# Mutating a nanobody against a MarR family regulator

The target was a DNA-binding MarR family transcriptional regulator from Pseudonocardiaceae.

Target sequence: MTLIEQHEDDYSDRSLIRQLRRLTVETDRFSDVLRETLGMHRTDFSALAVIMDSAGAGKPLSPGELSELLHLSPSATTALLDRLEAGGYVRRDRSPTDRRRVELHLRAQVQRSGRDFFAPLGEQYAAAWAHFDDAERAVIARFLYASIEATVRGRKALPTASDDLPGAET

Starting nanobody, numbered sequentially along the chain: EVQLVESGGGLVQPGGSLRLSCAASGGTFSIKAIGWFRQAPGKEREFVAAILTDGSYTAYADSVKGRFTISADNSKNTAYLQMNSLKPEDTAVYYCAKMDAFLGSDWGQGTLVTVSS

Co-folded model of the target and the binder:
């Protein structure tokens, strides 16, 4: 039982925002533990995690899409991908349905090892979620999707961190 | 810098147990994560288990989950793989390694485990 406040608008916007922030803190801590375990820099770990997630969803990312998701310049993205490819973690292949599109894939051994390495977290989630039925899960999925979209929209409304100069400069 | 040496392999009957050791020696003890991998004849080396040396996280290949237990003793700079309920398909050369992303690095010579009646 981790809820600190009881019965006071458990489903109010304020309460939901607070819980999302706490979840973010806990998932960041977990990611730091895994990144340190794997001996990886933060950006490289983020890239592998995102590429792994996209492969699981059946929608391989392009380098440009990776650049957008990680908020990296094209040159930083290319350097990162060169490093990951040289290390044997990823490969870049042309799309079978659009030869102008490059798709990012994990090497097979990395995908298998990564699945097993992340399994303990997945097991904790599965246990925690076991009592939600399909109708409840549908609502939760809509909530998460709406929350992700709102967060992305809010972030895009802010000045970018790469703007090192006042608004009079690029 | 840090050398990892595997030991504890041998011949064991199906259903038996073995405990493998992975001792770190020489150099700096800055290894934060140790993994066990195995390679059967004619197959690719595969992940078996990993541990953060502070004990806060462990992970296992699905094929060994519930039968194998990885642990670490920081006072001895040694990681262990307790293998129970061994099966013929567990026959392989077992390697311990420093984790490098999801792959190992700085491989030792390995220790042979044979599970056979």
């Amino acid at each position: 039982m981790t809820l600190i406040e009881q019965h006071e608008d458990d489903y109010s916007d304020r309460s939901l925002i607070r819980q999302l922030r706490r979840l973010t803190v806990e998932t960041d801590r977990f990611s730091d533990v895994l990144r340190e375990t794997l001996g990886m820099h933060r950006t490289d770990f983020s890239a592998l995690a995102v590429i792994m997630d996209s492969a699981g969803a059946g929608k391989p990312l392009s380098p440009g899409e990776l650049s957008e998701l990680l908020h990296l310049s094209p040159s930083a993205t290319t350097a990162l991908l060169d490093r990951l490819e040289a290390g044997g973690y990823v490969r870049r292949d042309r799309s079978p349905t659009d030869r102008r599109r490059v798709e990012l894939h994990l090497r097979a051994q990395v995908q298998r090892s990564g699945r097993d390495f992340f399994a303990p977290l997945g097991e904790q989630y599965a246990a925690a979620w076991a009592h939600f039925d399909d109708a409840e899960r549908a609502v939760i999925a809509r909530f998460l999707y709406a929350s992700i979209e709102a967060t992305v929209r809010g972030r895009k409304a802010l000045p970018t961190a790469s703007d090192d100069l006042p608004g009079a400069e690029t | 810098e840090v050398q990892l040496v595997e030991s504890g392999g041998g011949l064991v009957q199906p259903g038996g147990s073995l405990r493998l050791s992975c001792a770190a020696s020489g150099g700096t003890f800055s290894i934060k994560a140790i993994g066990w991998f195995r390679q059967a004849p004619g197959k690719e080396r595969e992940f078996v288990a990993a541990i953060l040396t502070d004990g806060s996280y462990t992970a296992y290949a699905d094929s060994v989950k519930g039968r194998f237990t990885i642990s670490a003793d920081n006072s001895k700079n040694t990681a262990y793989l307790q293998m129970n309920s061994l099966k013929p398909e567990d026959t392989a050369v077992y390697y311990c390694a420093k984790m490098d992303a999801f792959l190992g690095s700085d491989w030792g010579q390995g220790t042979l485990v044979t599970v056979s009646s």

All structures and binding outcomes here were computed predictions, not measurements.

Mutant 1. With F102Y, the binder's engagement with the target was predicted to be severely impaired. In the starting design, F102 in CDR3 nestled among target residues L38, M52, V110, S113, G114, F117 and F118. The mutant could not be placed reliably, perhaps because the loop, as it then stood, could not fit an added hydroxyl into that largely hydrophobic pocket.

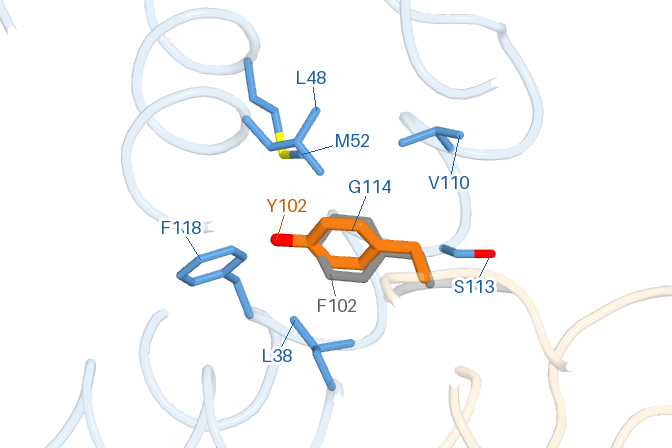
F102Y near target L38, M52, V110 and F118, with the old side chain gray, the new one orange and target residues blue. The close-ups each come from a single predicted structure, whose polar contacts are dashed; the text counts only contacts that most of the models share.

Mutant 2. Relative to the starting design, A33E greatly weakened the predicted association. The small CDR1 alanine had rested against target T37, and no dependable binding arrangement emerged with glutamate. A longer, charged side chain may have been hard to accommodate there.

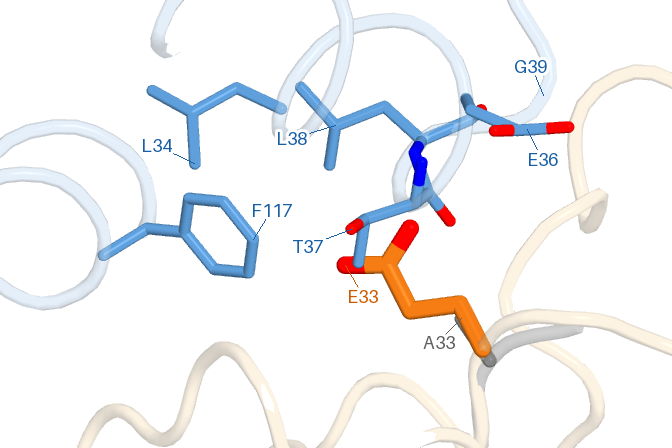
A33E overlaid on the earlier pose, near target E36, T37 and L38.

Mutant 3. Predicted affinity after A101G stood above that of the starting design. This CDR3 residue lost its packing against target M40 and Y89 but kept its backbone hydrogen bond with L38. Binder D100 gained a backbone hydrogen bond to target Y89, and binder F47 reached target F117, while some contacts with target F30, E36 and T37 disappeared. Glycine's flexibility may have let the loop settle better. This mutant became the current lead.

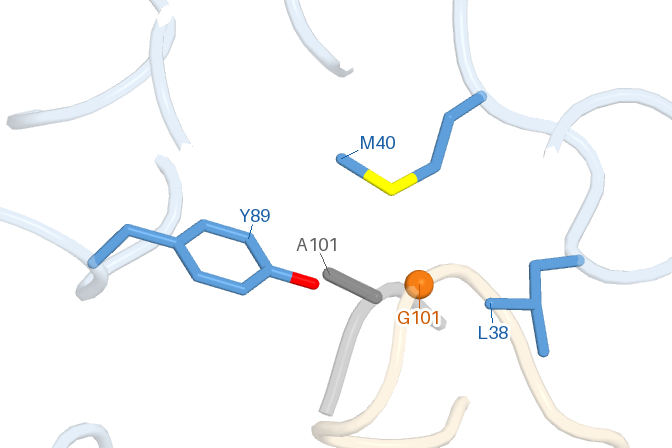
A101G beside target L38, M40 and Y89.

Mutant 4. The call for K32N+G101D+F102W was that predicted binding fell sharply. In the lead, CDR1's K32 touched target T37, G101 bonded to target L38, and F102 filled the pocket. The mutant's position was too uncertain to assign contacts. Tryptophan's bulk or aspartate's charge could have disrupted CDR3, but neither was tested alone.

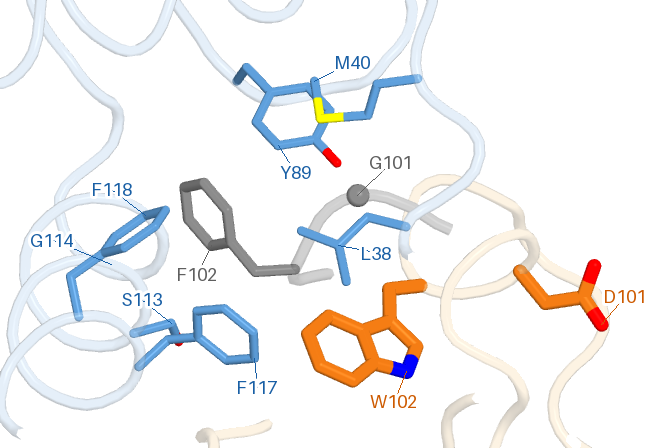
F102W and G101D overlaid on the earlier pose, near target L38, M40, Y89 and F117.

Mutant 5. Once the binder took on Y57E+F102P+L103M, its engagement was expected to suffer badly. Y57 in CDR2 had hydrogen-bonded to the backbone of target F117 and leaned on P120, while L103 in CDR3 covered target Y89 and V110. No convincing complex resulted, plausibly because two aromatic rings had been taken from a hydrophobic interface at once.

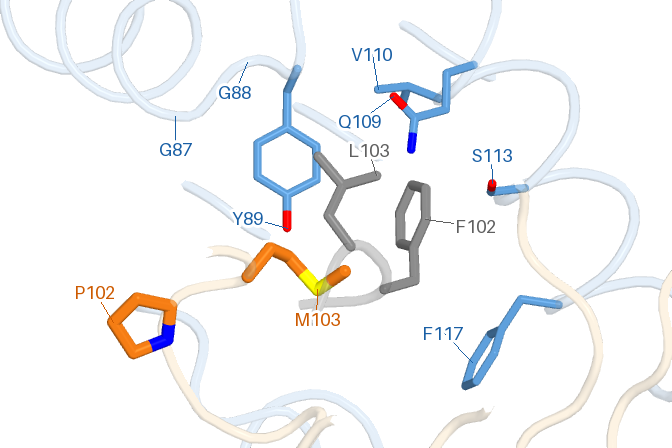
F102P and L103M overlaid on the earlier pose, near target Y89, V110 and F117.

Mutant 6. Compared with the current lead, Y57K+T58Y+G101N made the modelled association far weaker. T58 in CDR2 had only grazed target P120, whereas binder Y57 and G101 both bonded to the target's backbone. The mutant found no clear placement. Losing the ring at 57 or the flexibility at 101 might explain this, though the mutations' effects could not be separated.

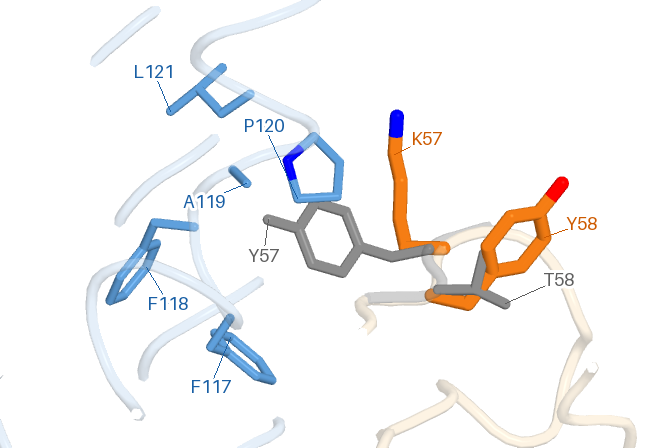
Y57K and T58Y overlaid on the earlier pose, near target F117 and P120.

Mutant 7. Computed affinity after Y57F+F102Y+L103F rose above that of the current lead. F57 gave up tyrosine's hydrogen bond and lay against target F30, V33, L34, T37 and F117, a mostly nonpolar patch that plausibly suited a plain ring. Y102 occupied the pocket and made a backbone hydrogen bond to target Y89, while F103 added target G88 and Q109 to leucine's contacts. Tyrosine at 102, so damaging in mutant 1, was tolerated here, possibly because G101 or the accompanying mutations changed how the loop sat. All three mutations were carried forward.

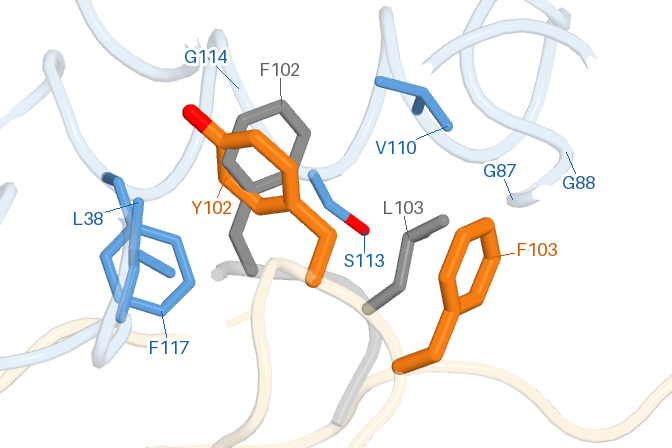
F102Y and L103F among target L38, G88, V110 and F117.

Mutant 8. For D54R, the prediction was that binding went up. Neither aspartate nor arginine at this CDR2 position made lasting contact with the target, and elsewhere the binder shed contacts with target V33, E36 and T37. The contacts therefore did not explain the gain, although the charge reversal might have acted at a distance. R54 joined the current lead.

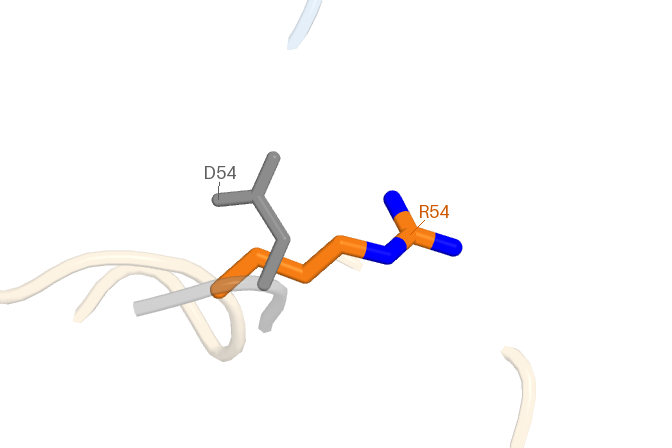
D54R, with no target residue close enough to draw.

Mutant 9. With F103L, engagement was predicted to be roughly preserved. The restored leucine missed target G88 but still met Y89, Q109 and V110, suggesting that either hydrophobic side chain could cover this patch. The current lead kept F103.

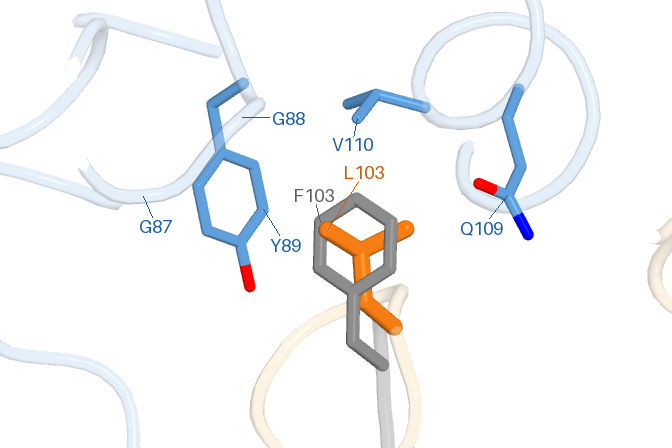
F103L beside target G88, Y89, Q109 and V110.

Mutant 10. Relative to the current lead, L52E+D100R+Y102F greatly weakened the computed association. E52 in CDR2 still touched target T37, R100 in CDR3 skimmed target L38 and Y89 as aspartate had, and F102 stayed in the pocket. Binder M99 lost contact with target L38, but such modest shifts hardly accounted for the drop. The altered charges at 52 and 100 were plausible suspects.

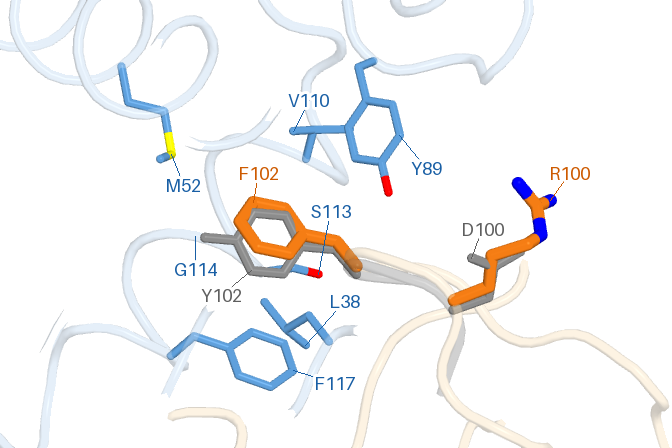
Y102F and D100R near target L38, M52, Y89 and F117.

Mutant 11. Expected affinity after D100L stood below that of the current lead. Like aspartate, leucine only brushed the target around L38 and Y89, while binder Y102 lost its packing against target Y89. The mutation may have removed a polar group useful to the loop without burying much hydrophobic surface in return.

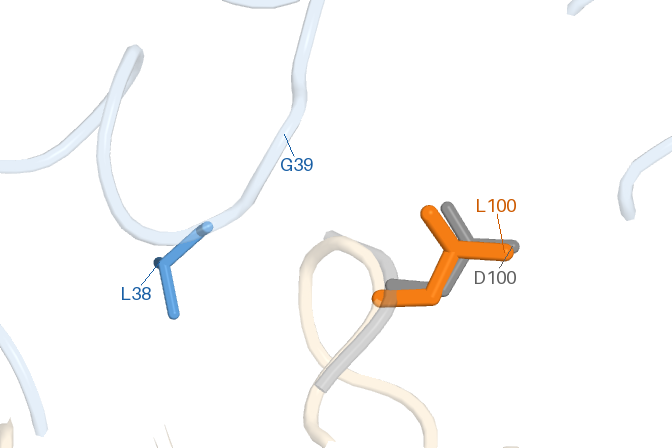
D100L beside target L38 and G39.

Mutant 12. The call for L52Y+F57W+G101K was a steep fall in predicted binding. In the lead, L52 met target T37, F57 lay on target F30, L34, F117 and P120, and G101 bonded to target L38. The mutant yielded no trustworthy arrangement. Every replacement was larger, so crowding was a reasonable guess, with no single mutation clearly to blame.

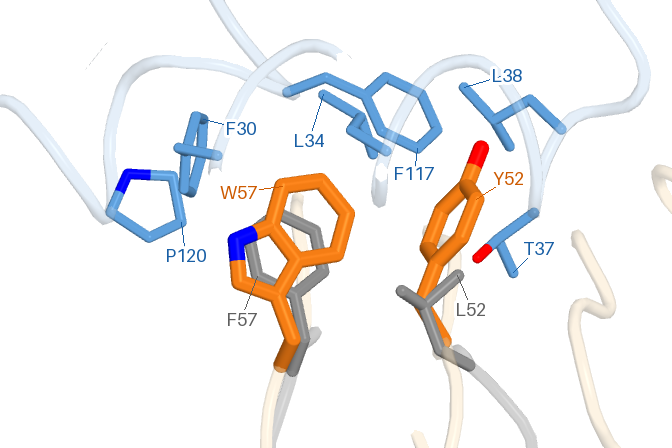
F57W and L52Y overlaid on the earlier pose, near target F30, L34, T37 and F117.

Mutant 13. When the binder took on K32Y, its engagement was predicted to be impaired. Lysine had rested against target T37, whereas tyrosine hardly reached it. The rigid ring may have been less able to follow the helix surface than lysine's flexible chain.

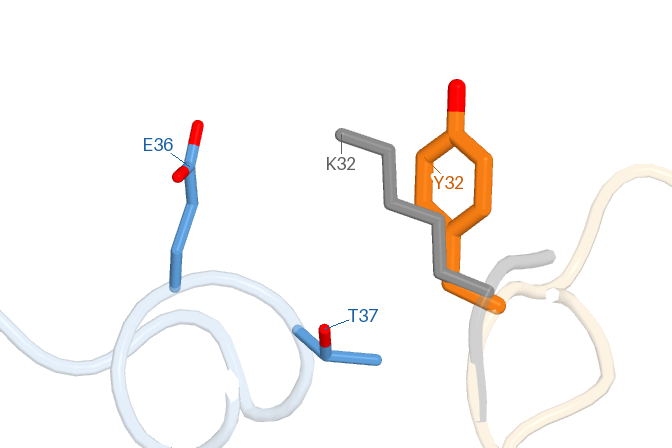
K32Y beside target E36 and T37.

Mutant 14. Against the current lead, Y102F left the modelled association about the same. Phenylalanine kept the same pocket contacts and the backbone hydrogen bond to target Y89, so the hydroxyl appeared dispensable. This pointed to the charge changes as the cause of mutant 10's decline. Together with mutant 9, it also hinted that Y57F drove the gain in mutant 7, although that mutation was never tested alone. The lead retained Y102.

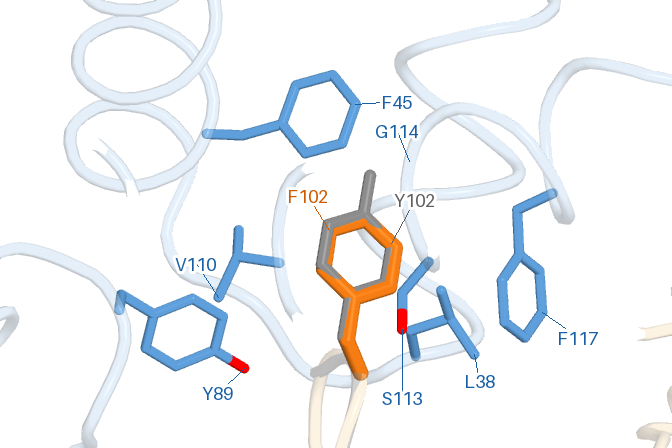
Y102F among target L38, Y89, V110 and F117.

Mutant 15. Predicted affinity after A50I fell below that of the current lead. Isoleucine at this CDR2 position touched target F117 just as alanine had, but binder F57 and A59 both lost hold of that ring, and F57 also left target L34. The branched side chain probably displaced its neighbors.

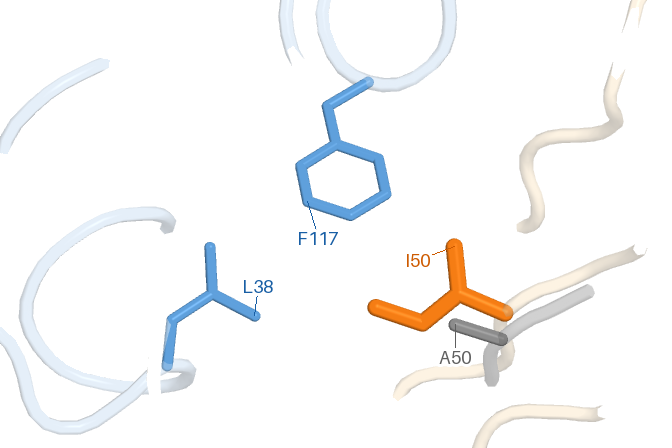
A50I beside target L38 and F117.

The best design overall was mutant 8, carrying D54R+Y57F+A101G+F102Y+L103F. It was predicted to bind far better than the starting nanobody, with a confidently modelled interface.

Final sequence: EVQLVESGGGLVQPGGSLRLSCAASGGTFSIKAIGWFRQAPGKEREFVAAILTRGSFTAYADSVKGRFTISADNSKNTAYLQMNSLKPEDTAVYYCAKMDGYFGSDWGQGTLVTVSS

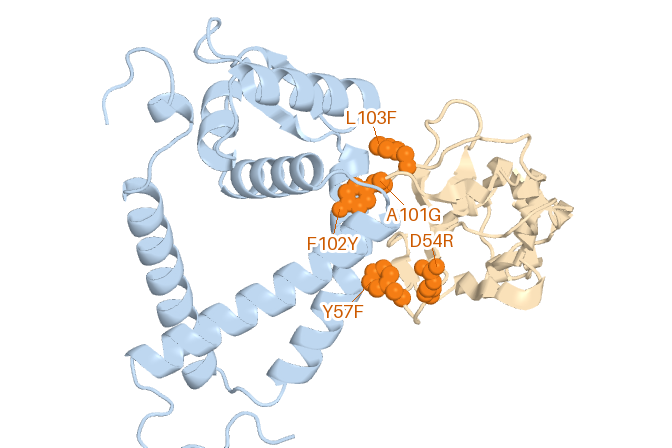
The final complex, with the target pale blue, the binder pale orange and side chains that differ from the start as orange spheres.

The predictions favored a binder that gathered hydrophobic side chains around target F117 and L38. Binder positions 57 and 102 carried much of that interface. Phenylalanine at 57 covered target F30, L34, F117 and P120, while phenylalanine or tyrosine at 102 filled the pocket lined by target L38, Y89, V110 and F117. Tyrosine was tolerated only alongside other changes. Glycine was preferred at binder position 101, where the backbone bonded to target L38, and either leucine or phenylalanine served at 103.

Around that core, the predictions favored keeping the binder's small A33 and A50, flexible K32 and polar D100, and placing arginine at 54 despite its lack of steady contact. They argued against glutamate at 33, tyrosine at 32, added bulk at 50 and leucine at 100. Combinations that put charges at 52, 57 or 101, tryptophan at 57 or 102, or proline at 102 also fared poorly, although those warnings applied to groups of mutations and not to any one alone.